Varying an antibody Fv against a DUF951 protein

The target is a DUF951 domain-containing protein from the Terrabacteria group: MRTVQVHLDDRVEMRKPHPCGGRTWRIVRVGADIGMVCETCGRRVLIPRDVFNKRVKRVLPSQDETATGGVS

The starting Fv is: VH: QVQLVQSGAEVKKPGASVKVSCKASGYTSTYGAYHWVRQAPGQGLEWMGYINAYTGYTNYHQNFKDRVTMTRDTSISTAYMELSRLRSDDTAVYYCARDYENEDGNQYTAPWGQGTTVTVSS VL: DIVMSQSPSSLSASVGDRVTITCKSSQSIYYELAGINYLAWYQQKPGKSPKLLIYWAYKRLSGVPDRFSGSGSGTDFTLTISSLQPEDFATYYCQQYYSGLTFGQGTKLEIK

The predicted pose of the binder on its target:
């Protein structure tokens, strides 16, 4: 099945928003469970890694990455 | 031994502003939010909004959205709530409360500050 | 807002009675991803800050007597005091913390 690599302090977007409406999370624990803190309300959620792999939409780019447009 | 200590009582006239402070001590986590809740005399608890302690993101209840400003100063572990254009029906005890979580992932909103009485009268 | 409807608004009971207070939310406050109901119960005595008793619908905060218990899931929740004591005179509030915070209107418990 799908496996998504994450590290401490990565930011992720989940497929469903947090009940508070927040969409982005900071990874604060990596192990058998994944710990994430909602960047909107500050709540931490611990979920099993297999649930995380199914529910994560994407790992967000770091601040150093720049979006580039297509060539025209 | 987490504590929230709020600033002292205030007496204000209608149209003024009030700023209440909430200093956290003994708290080591950056997770969670400061919540502000008020209670008018003889009434229930009314949530006003929160400020995320780490990101500074604010979410104000619709009833206060145009009059409240919440800020925090991470260097002194202090949150602030300012309510402008005060009316007599803003007379209440104003509480701060802080989200808490332990290393086992238990989450709740405690402790609460001692409350700050704000009286608005002509 | 998630509306929290609390019942009854007040009640009188004798020392030793079993007391039940109910709370209904206008939508589910069960967060499936975490497996948690974000429901808390508070006790408030006159002139004092609210005191947290129960979180996650069922879990007692450390130091809360075991005569206090919480149950329920989704939208329907209860607080039970199994043997009422004189010090339990207070107003009790349920509170959701699923999305923002909202409180029930309170239940004033008077000891006969």
């Amino acid at each position: 099945m799908r496996t998504v690599q994450v590290h401490l302090d990565d930011r992720v977007e989940m497929r469903k928003p947090h009940p508070c409406g927040g969409r982005t999370w900071r990874i604060v624990r990596v192990g058998a469970d994944i710990g994430m803190v909602c960047e909107t309300c500050g709540r931490r959620v611990l979920i099993p890694r297999d649930v995380f792999n199914k529910r994560v939409k994407r790992v967000l780019p770091s601040q150093d990455e720049t979006a580039t447009g297509g060539v025209s | 031994q987490v504590q929230l200590v709020q600033s002292g009582a205030e007496v204000k006239k209608p149209g003024a502003s009030v700023k209440v402070s909430c200093k956290a001590s003994g708290y080591t986590s950056t997770y969670g939010a400061y919540h502000w809740v008020r209670q008018a005399p003889g009434q229930g608890l009314e949530w006003m909004g929160y400020i995320n302690a780490y990101t500074g993101y604010t979410n104000y209840h619709q009833n206060f959205k145009d009059r409240v400003t919440m800020t925090r100063d991470t260097s002194i572990s202090t949150a602030y709530m300012e309510l402008s254009r005060l009316r007599s029906d803003d007379t209440a005890v104003y509480y701060c409360a802080r989200d808490y979580e332990n290393e086992d992932g238990n989450q709740y909103t405690a402790p609460w500050g001692q409350g700050t009485t704000v009286t608005v009268s002509s | 807002d998630i509306v929290m409807s609390q019942s009854p608004s007040s009640l009188s009971a004798s020392v030793g009675d079993r007391v039940t207070i109910t709370c209904k939310s206008s939508q589910s406050i069960y967060y499936e991803l975490a497996g948690i109901n974000y429901l808390a119960w508070y006790q408030q005595k006159p002139g004092k800050s609210p005191k947290l008793l129960i979180y996650w619908a069922y879990k007692r905060l450390s130091g809360v007597p075991d005569r206090f218990s919480g149950s329920g899931s989704g939208t329907d929740f209860t607080l039970t005091i199994s043997s009422l004591q004189p010090e339990d005179f207070a107003t009790y509030y349920c509170q959701q913390y699923y999305s923002g915070l909202t409180f029930g209107q309170g239940t004033k418990l008077e000891i006969k």

Every structure here is a computed model, and every binding outcome a prediction rather than a measurement.

The first mutant is L:Y31D (H: and L: mark the sequentially numbered heavy and light chains; target residues are unprefixed). In CDR-L1, L:Y31 rests against H18, P19 and V45. Does aspartate make a stronger partner? No, a weaker one is predicted. No reliable pose emerges, but a short, charged side chain probably cannot replace the ring's packing.

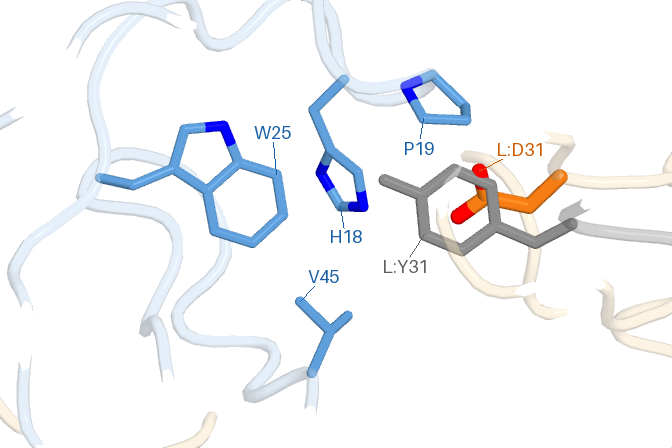
L:Y31D near H18, P19, W25 and V45, with the old side chain gray, the new orange and target residues blue. Only one of the repeated predictions is pictured each time, with dashes for its possible hydrogen bonds; the discussion ignores those that don't recur across predictions.

H:A53P/Y57I alters CDR-H2, where the alanine has no steady contact and the tyrosine touches T40. Does it outperform the running best? No, they are predicted to perform alike, so the start stays. Isoleucine still meets T40, and a new hydrogen bond from H:E103 to R29 may offset one lost between H:G32 and G42.

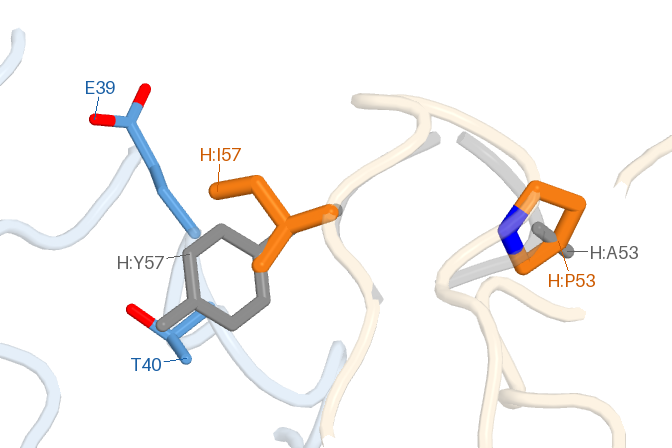
H:A53P/Y57I with E39 and T40.

H:Y31F/Y50D replaces a CDR-H1 tyrosine lying against V28 and V37 and a CDR-H2 tyrosine against C41. True or false: this mutant and the running best bind about equally? False; predicted binding is far worse, with no dependable pose. Burying a charge beside C41 is the likelier culprit, though the substitutions are not separated.

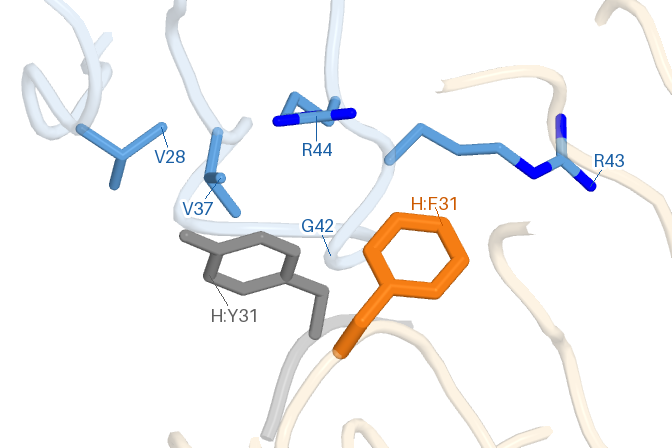
H:Y31F laid onto the earlier design's pose, with V28, V37, G42, R43 and R44.

H:Y31F/Y57I changes the tyrosine on V28 and V37 and the one on T40. Does it hurt binding? No, it is predicted to help, and becomes the running best. Phenylalanine keeps V37 and isoleucine keeps T40. Both spots may prefer purely nonpolar side chains, but neither substitution can take sole credit.

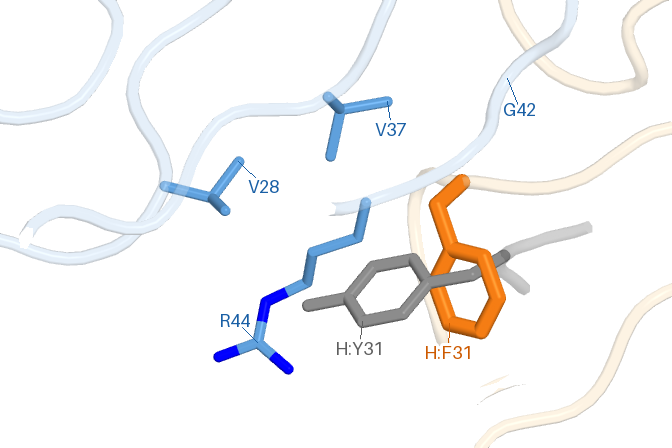
H:Y31F with V28, V37, G42 and R44.

H:G32Y/L:L33F enlarges a CDR-H1 glycine whose backbone bonds to that of G42, and a CDR-L1 leucine touching I47 and R55. How well does this mutant bind? Probably far less well than the running best. It cannot be placed with confidence, perhaps because one or both rings crowd the interface.

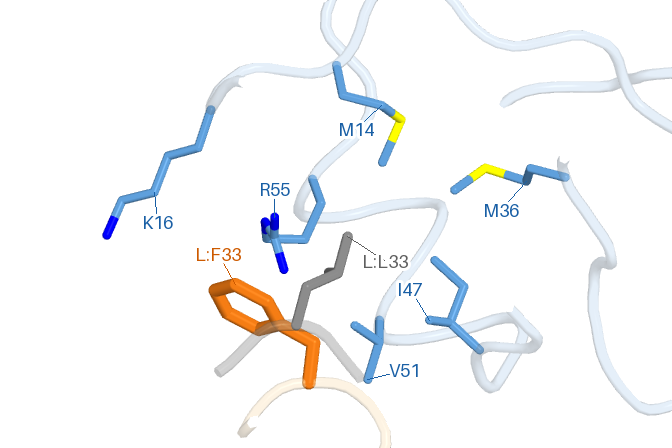
L:L33F with M14, K16, M36, I47, V51 and R55.

L:A34D replaces a CDR-L1 alanine that sits against V45. Would ordering it give me a better binder? Yes, by prediction, and it is carried forward. Aspartate keeps the contact, while H:D99 gains a salt bridge to R43, L:Y31 meets V45 and L:S99 bonds to the P19 backbone. The benefit may come indirectly, from settling nearby loops.

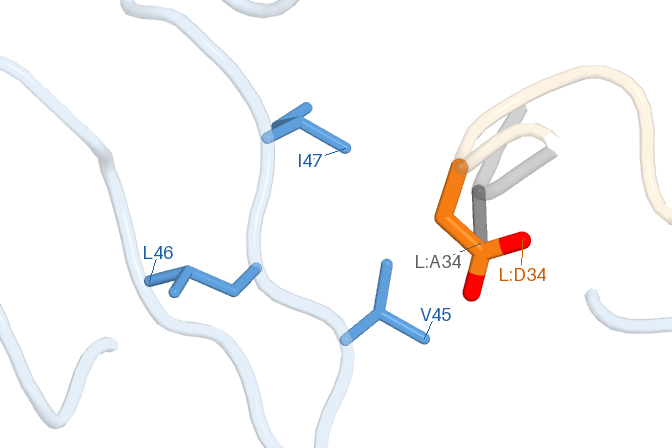
L:A34D with V45, L46 and I47.

L:D34S swaps that aspartate on V45 for serine. Does it give the target a stronger partner? No, the models point to a weaker one. Serine only grazes V45, and L:Y31 loses that residue too. Since aspartate beats both alanine and serine, its extra reach or its charge probably matters.

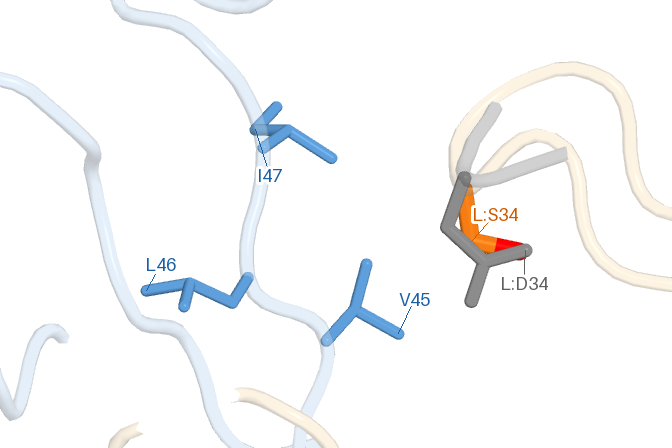
L:D34S with V45, L46 and I47.

H:G32Y/L:S99Y replaces the glycine bonded to G42 and a CDR-L3 serine that touches P19 and bonds to its backbone. Does it outperform the running best? No, it is predicted to underperform badly, and no trustworthy pose appears. Both mutants containing H:G32Y have fared similarly, which casts suspicion on it without isolating it.

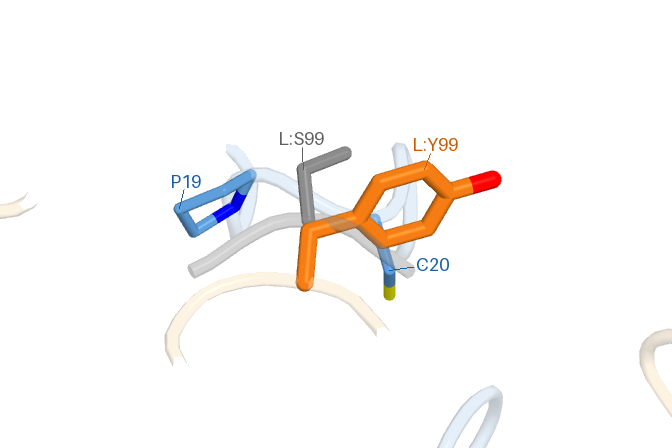
L:S99Y with P19 and C20.

H:G32H changes only that glycine opposite G42. Is it true that binding stays about equal? No, it is computed to be far worse. Histidine finds no steady contact, and the G42 bond disappears, along with the hold of H:F31 on R44 and of H:N52 on E39. The loop likely needs glycine's small size or backbone freedom.

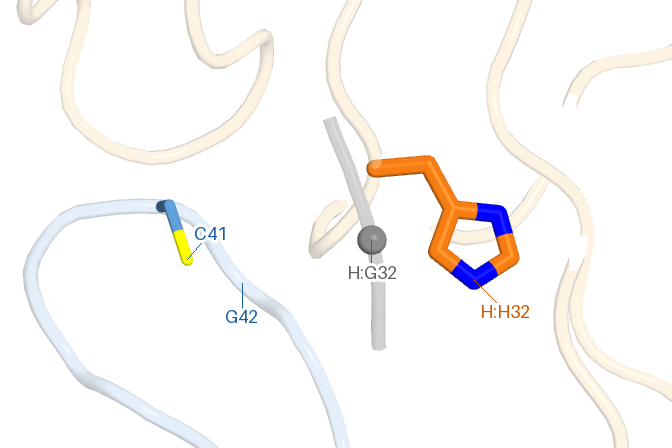
H:G32H with C41 and G42.

H:Y100D/E101V alters CDR-H3, where the tyrosine has no steady contact and the glutamate lies along R44, forming a salt bridge. Does it hurt binding? No, predicted binding improves, and both substitutions are kept. Valine still leans on R44, while aspartate makes no lasting contact. The salt bridges to R44 and R43 both go, as does some light-chain packing, and H:Q107 gains packing against R43. These contacts do not readily explain the improvement.

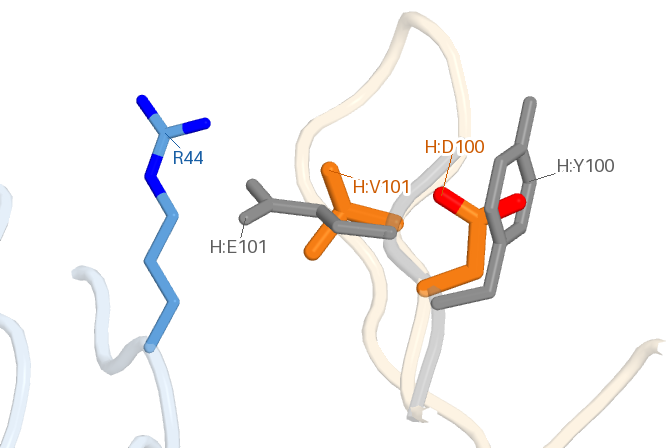
H:Y100D/E101V with R44.

H:I57Y/L:L33D replaces the isoleucine on T40 and the leucine now nestled among M14, I47 and R55. How well does the result bind? Probably much less well than before. Tyrosine keeps T40, and aspartate forms a salt bridge with R55 but gives up the leucine's packing. That looks a poor trade in a greasy patch, though the returning tyrosine may share the blame.

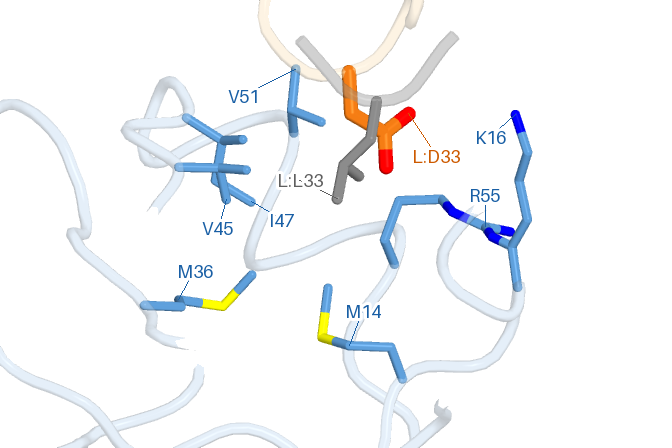
L:L33D with M14, K16, M36, V45, I47, V51 and R55.

L:Y31T/L33F changes the tyrosine on H18 and P19 and the leucine on M14, I47 and R55. Would ordering it get me a better binder? No, a far worse one is expected. Phenylalanine reaches M14, W25, M36 and V45, with a backbone hydrogen bond to R55, but threonine only brushes P19, and L:S99 loses its packing there. Uncovering P19 plausibly costs more than the new contacts repay.

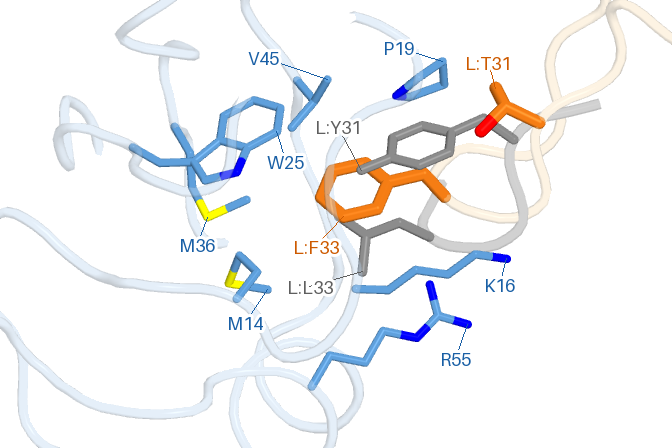
L:Y31T/L33F with M14, K16, P19, W25, M36, V45 and R55.

H:F31N/L:Y97N removes a ring against V37 and R44, and a CDR-L3 tyrosine whose backbone bonds to R43. True or false: binding is about equal? True in the models, so the running best stands. H:N31 touches V37 and hydrogen-bonds to R26, while L:N97 keeps the backbone bond, which needs no ring. New CDR-H3 bonds to G42 and R44 may offset the loss of the H:G32 bond.

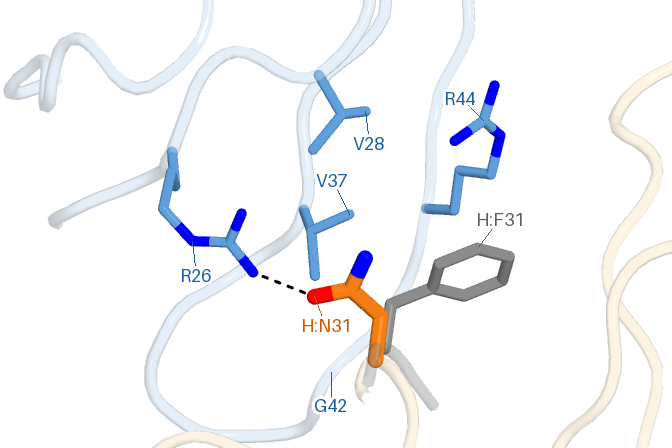
H:F31N with R26, V28, V37, G42 and R44.

H:D104G/L:S99R replaces a CDR-H3 aspartate that skims L46 and the serine bonded to P19. Does it hurt? No, predicted binding is essentially unchanged, and neither substitution is kept. Glycine remains at the fringe, and arginine lies against P19 without the hydrogen bond, suggesting that bond is dispensable.

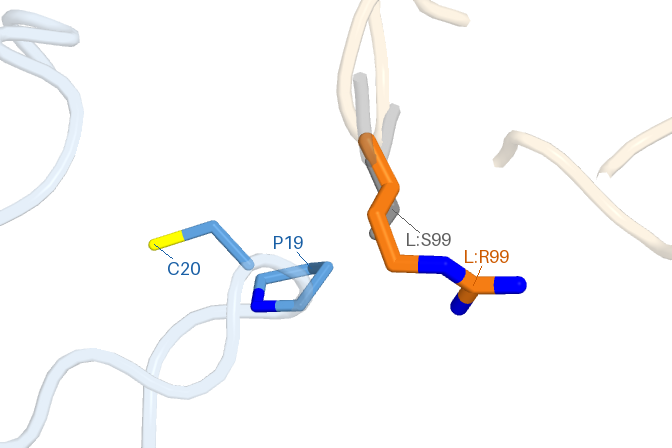
L:S99R with P19 and C20.

H:Y50L/L:Y98L replaces the tyrosine on C41 and a CDR-L3 tyrosine on P19. How well does this Fv bind? Probably better than before, making it the running best. Each leucine keeps its predecessor's partner, H:D99 regains its salt bridge to R43, and H:N52 bonds to the backbone of C38 instead of T40. Smaller nonpolar side chains may let the loops seat better. The H:G32 bond is lost, hinting that glycine matters more for its shape.

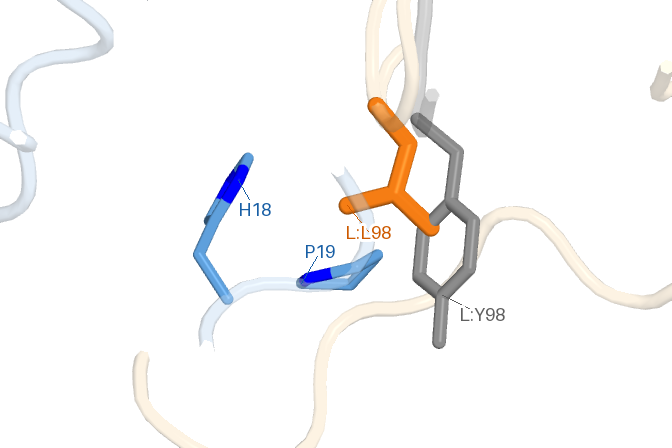
L:Y98L with H18 and P19.

H:N52S/D104I changes the CDR-H2 asparagine bonded to the C38 and E39 backbone, and the aspartate grazing R29 and L46. Would ordering it give me a better binder? No, the prediction is far worse. Serine scarcely reaches V37, isoleucine has no steady contact, and the pose shifts: H:Y54 moves from R26 to D9, and packing on V37 and C41 is lost. Serine is probably too short to supply asparagine's anchoring bonds, though H:D104I may contribute.

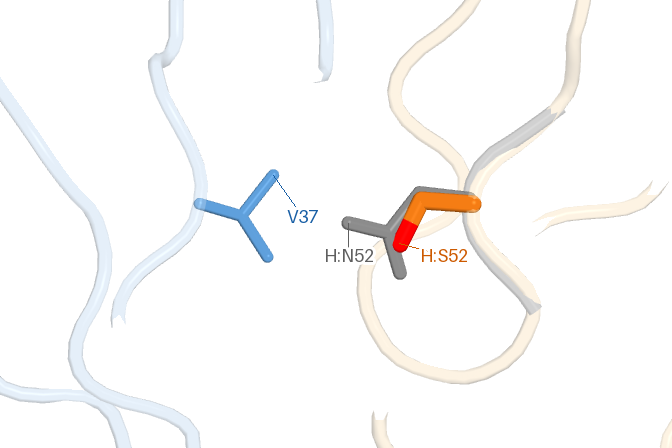
H:N52S near V37, with the old binder laid onto the new pose.

The best design overall carries H:Y31F/Y50L/Y57I/Y100D/E101V and L:A34D/Y98L. It has a confidently modelled interface and is predicted to bind far better than the start: VH: QVQLVQSGAEVKKPGASVKVSCKASGYTSTFGAYHWVRQAPGQGLEWMGLINAYTGITNYHQNFKDRVTMTRDTSISTAYMELSRLRSDDTAVYYCARDDVNEDGNQYTAPWGQGTTVTVSS VL: DIVMSQSPSSLSASVGDRVTITCKSSQSIYYELDGINYLAWYQQKPGKSPKLLIYWAYKRLSGVPDRFSGSGSGTDFTLTISSLQPEDFATYYCQQYLSGLTFGQGTKLEIK

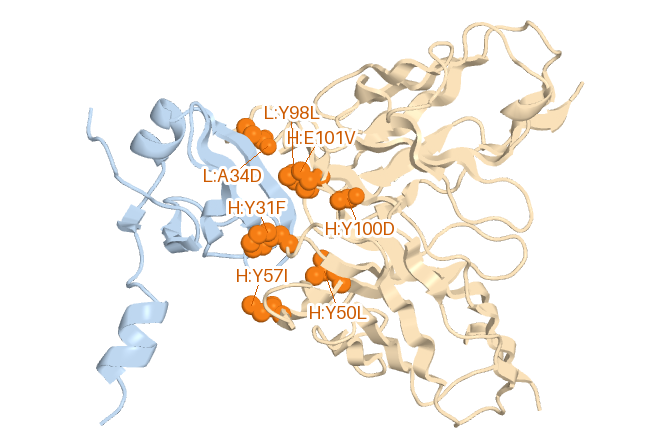
The final complex, with the target pale blue, the binder pale orange and side chains that differ from the start as orange spheres.

The predictions favor a binder that hydrogen-bonds to the target's backbone between C38 and R44, through H:N52, H:T55 and H:Q107, and surrounds those bonds with nonpolar packing. That means leucine at H:50 on C41, isoleucine at H:57 on T40, valine at H:101 on R44, leucine at L:98 on P19 and phenylalanine at H:31 on V37, where asparagine also appears tolerated. These preferences all come from paired substitutions. In CDR-L1, the models favor tyrosine at L:31 over H18 and P19, leucine at L:33 against M14 and I47, and aspartate at L:34 beside V45.

They argue against a bulky residue in place of H:G32 or a small polar one in place of L:Y31 and, less certainly, against shortening H:N52 or putting aspartate at H:50 or L:33. A salt bridge alone is a poor guide to predicted binding here: one mutant gains a bridge and falls far behind, while another gives bridges up and improves.